The target is molybdenum cofactor biosynthesis protein D (molybdopterin converting factor small subunit) from Synechococcales.

Target sequence: MLRVLLFASLRERAGWEERTLPLPSESPTARQVWEGLHLGPLLGISIAVNQQLVDADQRLKAGDELAFLPPFTGG

Starting nanobody, numbered sequentially along the chain: EVQLVESGGGLVQPGGSLTLSCAASGFTGVFAAWAWYRQAPGKKRELVAYIYDGNRKLYMKSVKGRFTISRDNAKNSVYLQMNSLRAEDTAVYYCAAMADDGDEDYWGQGTLVTVSS

Structure prediction before any mutation:
Amino acid sequence: MLRVLLFASLRERAGWEERTLPLPSESPTARQVWEGLHLGPLLGISIAVNQQLVDADQRLKAGDELAFLPPFTGG
Amino acid sequence: EVQLVESGGGLVQPGGSLTLSCAASGFTGVFAAWAWYRQAPGKKRELVAYIYDGNRKLYMKSVKGRFTISRDNAKNSVYLQMNSLRAEDTAVYYCAAMADDGDEDYWGQGTLVTVSS
Repeated sequence: MLRVLLFASLRERAGWEERTLPLPSESPTARQVWEGLHLGPLLGISIAVNQQLVDADQRLKAGDELAFLPPFTGG
Repeated sequence: EVQLVESGGGLVQPGGSLTLSCAASGFTGVFAAWAWYRQAPGKKRELVAYIYDGNRKLYMKSVKGRFTISRDNAKNSVYLQMNSLRAEDTAVYYCAAMADDGDEDYWGQGTLVTVSS
């Protein structure tokens, strides 16, 4: 089981902020989990596993906390 | 108008500590998220730390355990406590804040942190 967290506007897009979800495979990537959420493209989304920022190819295991954060658009 | 102003940058020795502050003016309410970014000369700007709802904090790998992000909603401010500083932490540090409506974010002008003997 993964603990999946959505930050800021992603909560409103999904209609939830936290869910415990089954792993979609034995060792899924963060990208694969995002794709299964059907929330749109991953471009600009920041990803953290266990409170550490990672890239989309980070592999996940049972008990991981996975967070998705929207981009800051200015700057 | 909304303005973010960083302070606390400066010259520090390796192993030393600094606290960066960023205060917002002209915004009524509480920001949904704050972040610290940094940019070293010739490098891309990178996300250093992110704080959401005052209790959820995320860090880049190289700073986790050394840096702490925090916020003070009453002062509309975010902080970055930087400990055990290294030469590679030398950069201009920018704060950013995101309003809850999702399309408005704000950036400061940056504060220079130099870690050198």

Every structure and outcome here reflects how a prediction model sees the interface, and none is a laboratory measurement.

The first variant combines A96F and G102Y in the binder's CDR3. Ala96 rests against target Phe72, while Gly102 has no consistent partner. The modelled interface deteriorates. The binder cannot be placed reliably, so there are no new contacts to read. A ring at 96 may crowd Phe72, but the two edits are not separated.

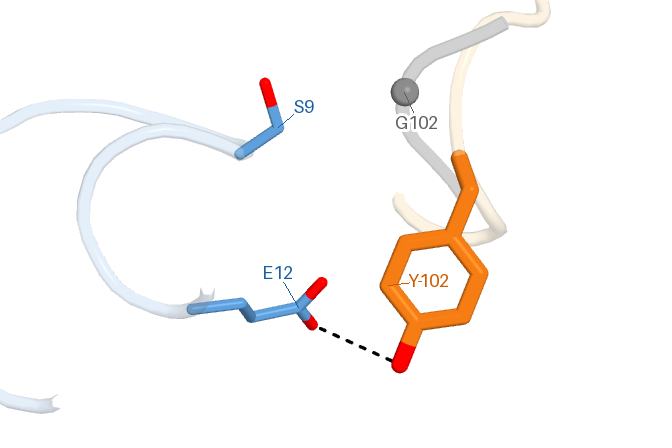
G102Y near target Ser9 and Glu12, with the old residue in gray, the new one in orange and target residues in blue. In every panel, a dashed line is a polar contact in that particular model; the text follows the consensus of the predictions, so the two can differ.

G102A alone adds a methyl group at that same unengaged CDR3 position. Computed binding is essentially unchanged, and the starting sequence remains the working design. Ala102 only grazes target Ser9, probably too lightly to matter.

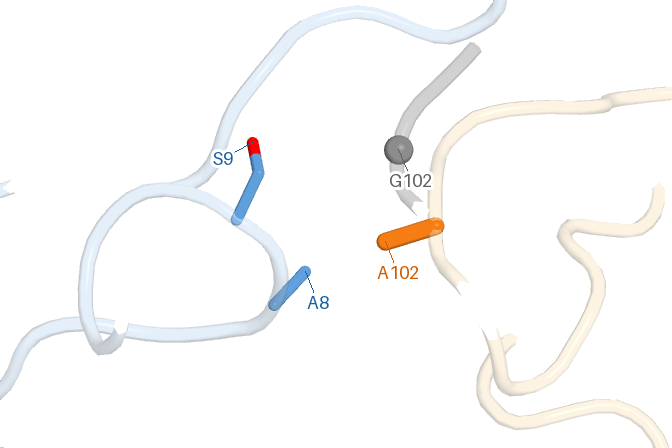
G102A with target Ala8 and Ser9.

Y50Q in CDR2 is paired with A96M in CDR3. Tyr50 lies against target Phe7, Leu69 and Phe72, and Ala96 also meets Phe72. The pair is predicted to weaken binding and is dropped. The binder's placement is again uncertain. Removing a ring from this hydrophobic patch could be responsible, as could extra bulk at 96.

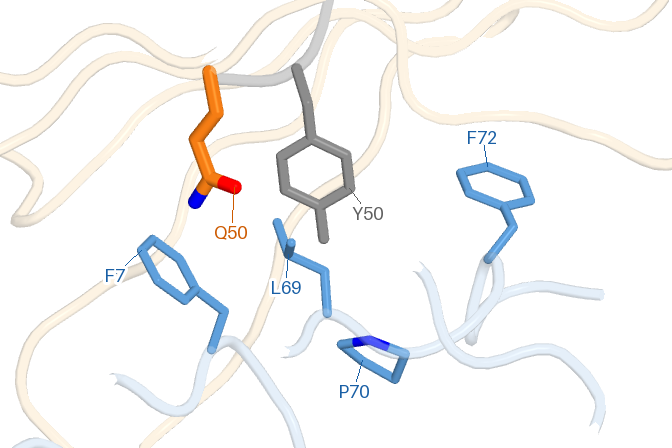
Y50Q with target Phe7, Leu69, Pro70 and Phe72.

A97N and D100G both fall in CDR3, where Ala97 just brushes target Phe72 and Asp100 makes no lasting contact. The modelled interface holds level, and neither edit is kept. Asn97 remains at the edge of Phe72 and Gly100 finds no partner, which suggests that these side chains contribute little in this design.

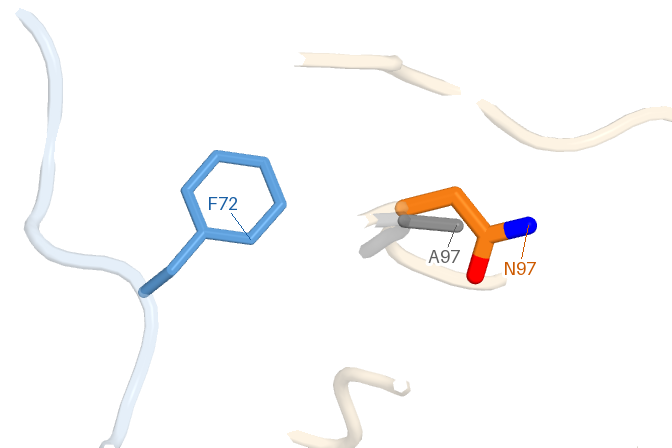
A97N beside target Phe72.

D105S shortens and neutralizes a CDR3 residue that contacts target Phe72 and Thr73 and hydrogen-bonds to both the backbone and side chain of Thr73. Computed binding goes up, and this variant becomes the working design. Ser105 keeps the packing and the backbone bond but loses the bond to the side chain. Binder Arg45, in the framework, gains a hydrogen bond to the backbone of target Gly75. A small neutral residue may let the target's C-terminal tail settle without the cost of partly burying a charge.

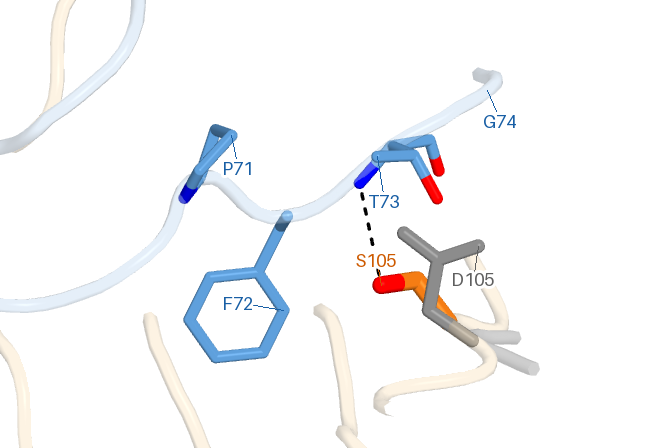
D105S with target Pro71, Phe72, Thr73 and Gly74.

In CDR1, A33I enlarges a residue that scarcely reaches target Phe72. The edit is expected to hurt and is set aside. Ile33 does meet Phe72 more fully, and binder Tyr52 reaches target Leu69. However, the salt bridge from binder Asp53 to target Arg11 disappears, as do hydrogen bonds from binder Tyr59 and Lys64 to the backbone of target Gln51 and Asn50, respectively. The added bulk seems to shift CDR2 away from its polar partners.

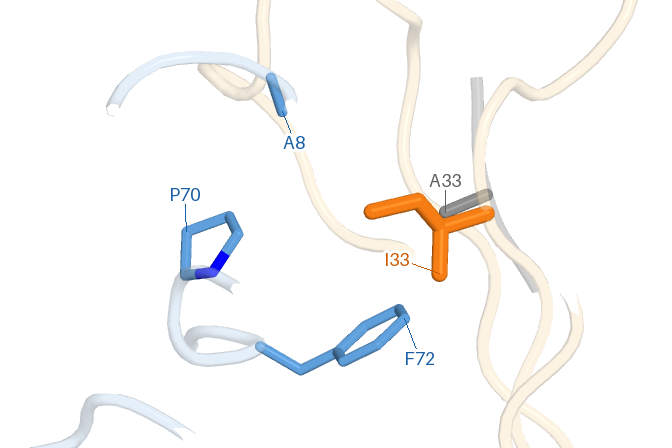
A33I with target Ala8, Pro70 and Phe72.

Y52M replaces a CDR2 ring that leans on target Phe7 with a flexible chain. Predicted binding stays about the same, so the working design keeps Tyr52. Met52 touches both Phe7 and Arg11 of the target, suggesting that this position does not need an aromatic ring.

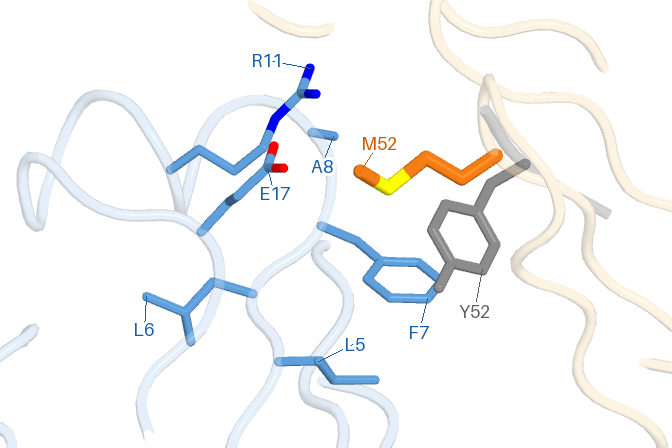
Y52M with target residues including Leu5, Phe7, Ala8 and Arg11.

A33I now comes with Y52T, enlarging the residue at the fringe of target Phe72 while shrinking the one against target Phe7. The pair is expected to make little difference and is not adopted. Ile33 contacts Phe72, and Thr52 retains Phe7. Binder Tyr50 picks up target Ser46, while binder Arg56 gains contact with target Leu5 and a salt bridge to Glu65. Since A33I alone is unfavorable, the smaller residue at 52 appears to offset its cost, perhaps by making room.

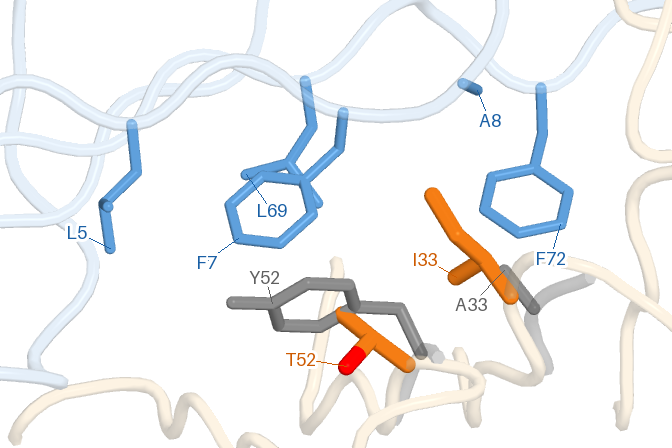
A33I and Y52T with target Leu5, Phe7, Ala8, Leu69 and Phe72.

L58V trims a carbon from a CDR2 side chain that sits among target Phe7, Ala48, Gln51 and Leu69. The variant is predicted to bind far more tightly and takes over as the working design. Val58 keeps Ala48 and Gln51, adds target Leu53, and withdraws from Phe7 and Leu69. Other binder residues move in: Ala33 and Asp53 meet Phe7, and Tyr52 meets Leu69. The longer leucine may have been propping these surfaces apart.

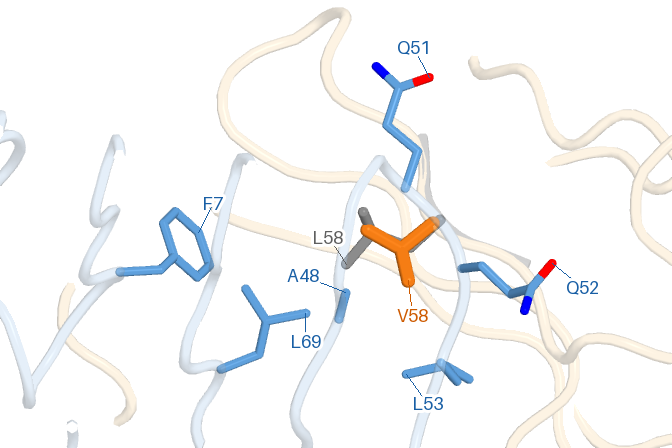
L58V with target Phe7, Ala48, Gln51, Gln52, Leu53 and Leu69.

A32L extends a CDR1 residue that makes only glancing contact with target Phe7. Computed binding hardly moves, and Ala32 stays. Leu32 reaches target Ala8, but that small added surface apparently brings no net benefit.

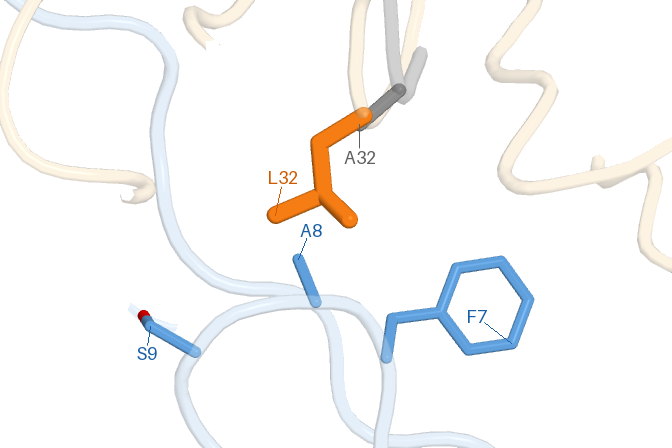
A32L with target Phe7, Ala8 and Ser9.

R56I removes a charge from CDR2. Arg56 lies along target Leu5 and forms a salt bridge with Glu18, although it is also near the target's positively charged Arg3. Computed binding goes down, so the arginine is retained. Ile56 contacts target Phe7 instead, while binder Ala33 and Tyr50 lose that ring. Binder Tyr52 leaves target Leu69 for Ala8 and a hydrogen bond to Arg11. The lost salt bridge and disturbed packing probably outweigh any relief from charge repulsion.

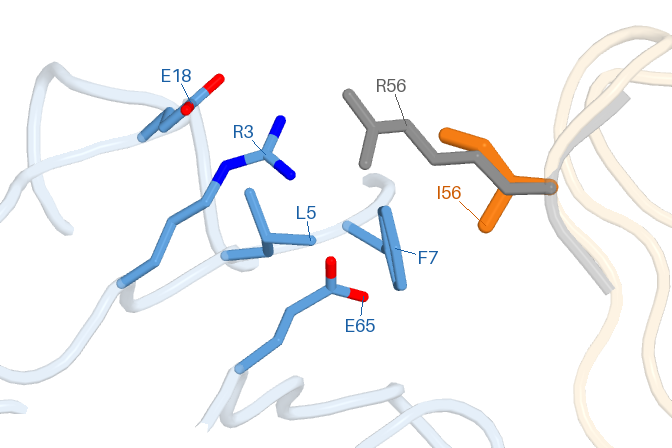
R56I with target Arg3, Leu5, Phe7, Glu18 and Glu65.

Y50W enlarges the CDR2 aromatic that contacts target Phe7, Leu69 and Phe72 and hydrogen-bonds to the backbone of Pro70. The modelled interface is about as good as before, and Tyr50 stays. Trp50 holds only Phe7 and Leu69. Binder Tyr52 gains hydrogen bonds to target Arg11 and the Ala8 backbone, but binder Ala33 and Asp53 leave Phe7, and the salt bridge from Asp53 to Arg11 breaks. The gains and losses seem to cancel.

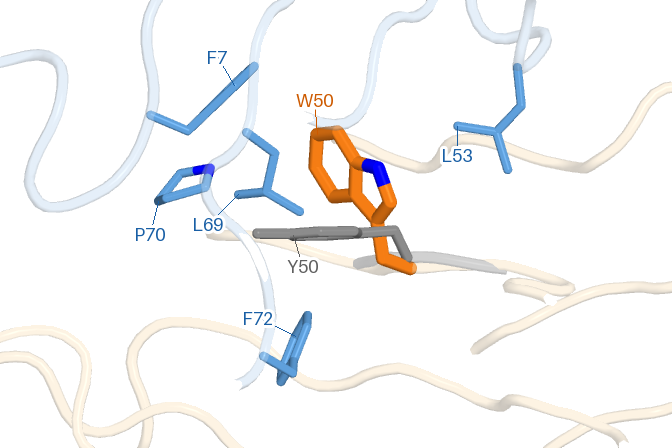
Y50W with target Phe7, Leu53, Leu69, Pro70 and Phe72.

Y59E in CDR2 is combined with G102I in CDR3. The main chain of Tyr59 hydrogen-bonds to those of target Gln51 and Leu53, while Gly102 skims target Ala8. The modelled interface deteriorates sharply, and both edits are discarded. Glu59 keeps only the Leu53 bond, Ile102 has no stable contact, and binder Arg56 leaves target Leu5. Glutamate favors extended strands less than tyrosine does and may loosen the backbone pairing, though G102I could share the blame.

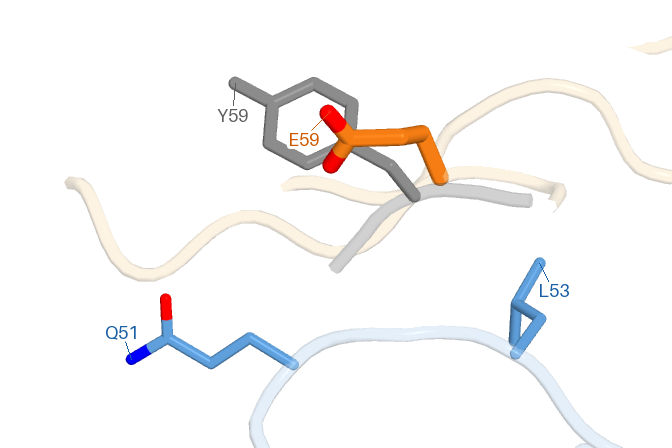
Y59E with target Gln51 and Leu53.

A33I and Y52T are tried together again, now with Val58 in place. Here Ala33 touches target Phe7, and Tyr52 touches target Phe7 and Leu69. The pair is predicted to strengthen binding, and both edits enter the working design. Ile33 spans target Leu69 and Phe72, while Thr52 stays on Phe7. Binder Arg56 gains Phe7 and a salt bridge to target Glu65, and the backbone of binder Lys57 hydrogen-bonds to target Gln51. In exchange, binder Tyr50 loses Phe72 and its bond to target Pro70, and binder Asp53 leaves Phe7. The same pair is neutral alongside Leu58, so its benefit appears to depend on the fit that valine allows.

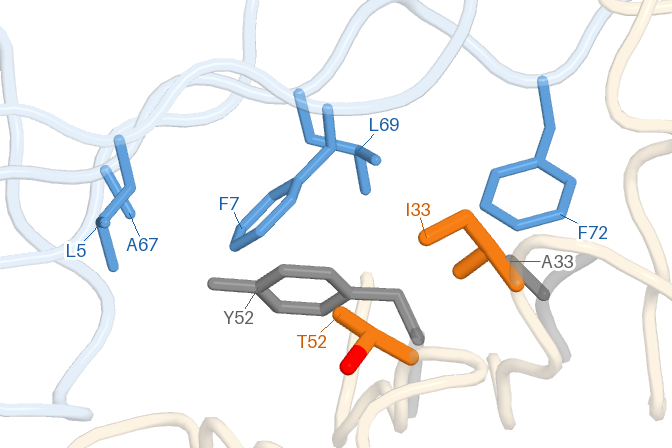
A33I and Y52T with target Leu5, Phe7, Ala67, Leu69 and Phe72.

A97G and M98E alter neighbors in CDR3. Ala97 is marginally in contact with target Phe72, whereas Met98 lies against both Pro70 and Phe72 of the target. This variant is predicted to bind much more weakly and is not carried forward. Gly97 remains marginal, and Glu98 keeps only Phe72. Binder Asp103 loses its packing and hydrogen bonds with target Ser9, although binder Ser105 gains a bond to target Thr73. A carboxylate on a nonpolar surface is a likely cost, and glycine may also loosen the loop.

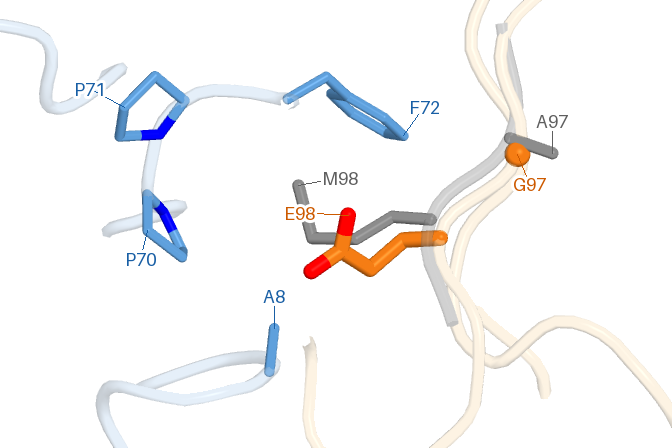
M98E and A97G with target Ala8, Pro70, Pro71 and Phe72.

D103T and S105W also lie in CDR3. Asp103 contacts target Ser9 and Pro70, hydrogen-bonding to the serine's backbone and side chain. Ser105 contacts target Phe72 and Thr73 and bonds to the Thr73 backbone. Computed binding goes down steeply, leaving the working design as it is. Thr103 has no dependable partner, Trp105 touches only Phe72, and binder Ala96 and Met98 lose that ring. Binder Tyr50 also leaves target Phe7. Tryptophan may displace Phe72 while threonine gives up the hold on Ser9, but their shares cannot be separated.

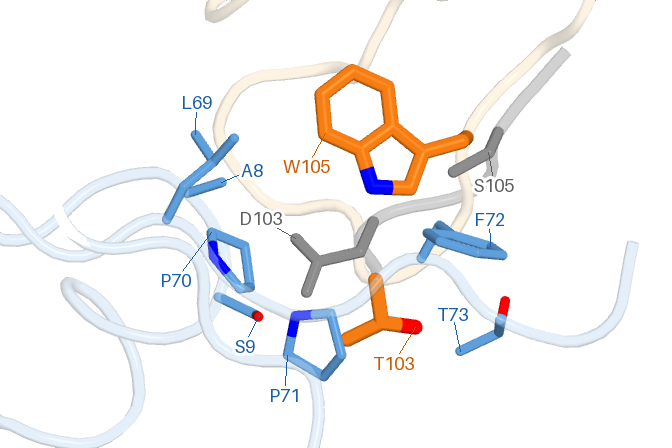
S105W and D103T with target residues including Ser9, Pro70, Phe72 and Thr73.

V58N puts a polar amide in CDR2 where valine meets target Ala48, Gln51, Gln52 and Leu53. The edit is expected neither to help nor to hurt, and Val58 is retained. Asn58 keeps Ala48 and Gln51, and binder Lys57 loses its bond to Gln51. Binder Tyr50 and Lys64 gain target Leu53 and Gln51, respectively, and binder Arg56 forms a salt bridge with target Glu18. With asparagine matching valine, and valine well ahead of leucine, compactness seems to matter more here than hydrophobicity.

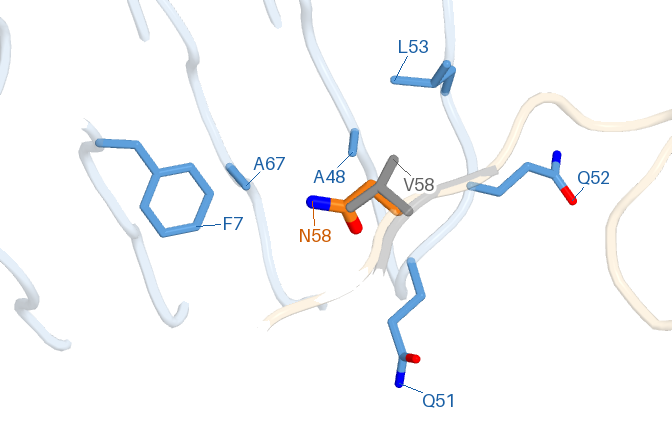
V58N with target Phe7, Ala48, Gln51, Gln52, Leu53 and Ala67.

S105D returns aspartate to the CDR3 position where serine contacts target Phe72 and Thr73 and bonds to the Thr73 backbone. The edit is predicted to weaken binding, so serine stays. Asp105 keeps those contacts and adds hydrogen bonds to the Thr73 side chain and the backbone of target Gly74, yet binder Asp103 loses its hold on target Ser9. Repulsion between the nearby aspartates, or the cost of stripping water from a charge, may outweigh the extra bonds. Either reading agrees with the earlier D105S result.

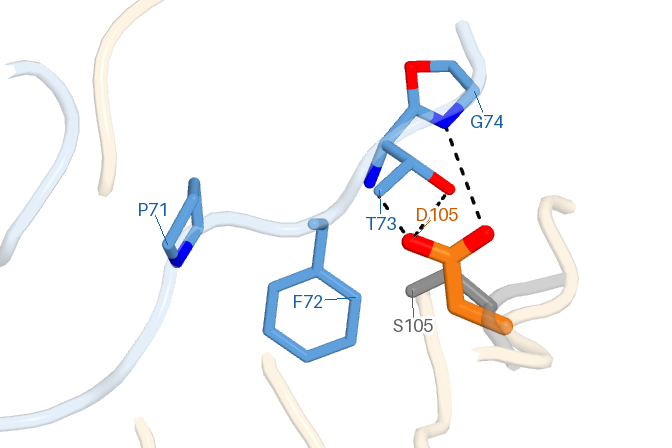
S105D with target Pro71, Phe72, Thr73 and Gly74.

The best design overall carries A33I, Y52T, L58V and D105S. It is predicted to bind far more tightly than the start, and its interface is modelled with confidence.

Final sequence: EVQLVESGGGLVQPGGSLTLSCAASGFTGVFAIWAWYRQAPGKKRELVAYITDGNRKVYMKSVKGRFTISRDNAKNSVYLQMNSLRAEDTAVYYCAAMADDGDESYWGQGTLVTVSS

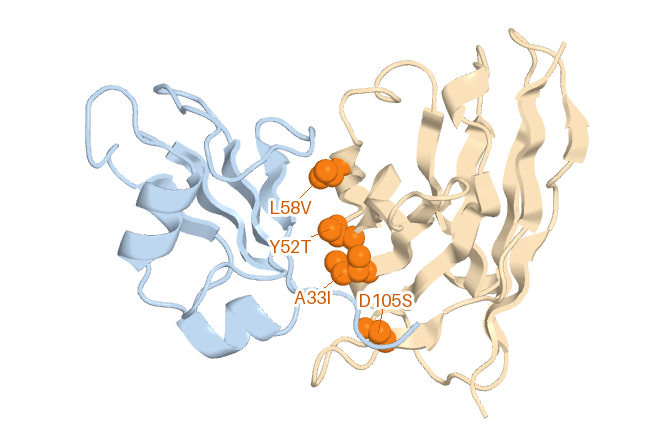
The whole final complex, with the target in pale blue, the binder in pale orange and the side chains changed by A33I, Y52T, L58V and D105S as orange spheres.

The predictions favor a binder that surrounds target Phe72 with mostly nonpolar side chains: Ile33, Ala35, Tyr37, Ala96, Met98 and Trp107. Beside them, a small neutral Ser105 suits the target's tail, which binder Arg45 and Trp107 also hold through its backbone. Binder Asp103 ties CDR3 to target Ser9.

Around target Phe7 and Leu69, the preference is for an aromatic at binder position 50, either tyrosine or tryptophan, and a compact residue at 58, either valine or asparagine. Isoleucine at 33 is expected to help only in company, here with Thr52 and Val58. Arginine at 56 can reach target Glu18 or Glu65, and binder Tyr59 maintains the backbone pairing with target Gln51 and Leu53.

The predictions argue against leucine at 58, isoleucine at 56, aspartate at 105, and Ile33 while Tyr52 and Leu58 remain. They also suggest avoiding bulk at 96 or 105, glutamate at 59 or 98, glutamine at 50 and threonine at 103, though each of these appears only with a second edit. On this target, the modelled interface tends to gain when a side chain lets its neighbors settle, and to lose when a new contact comes at their expense.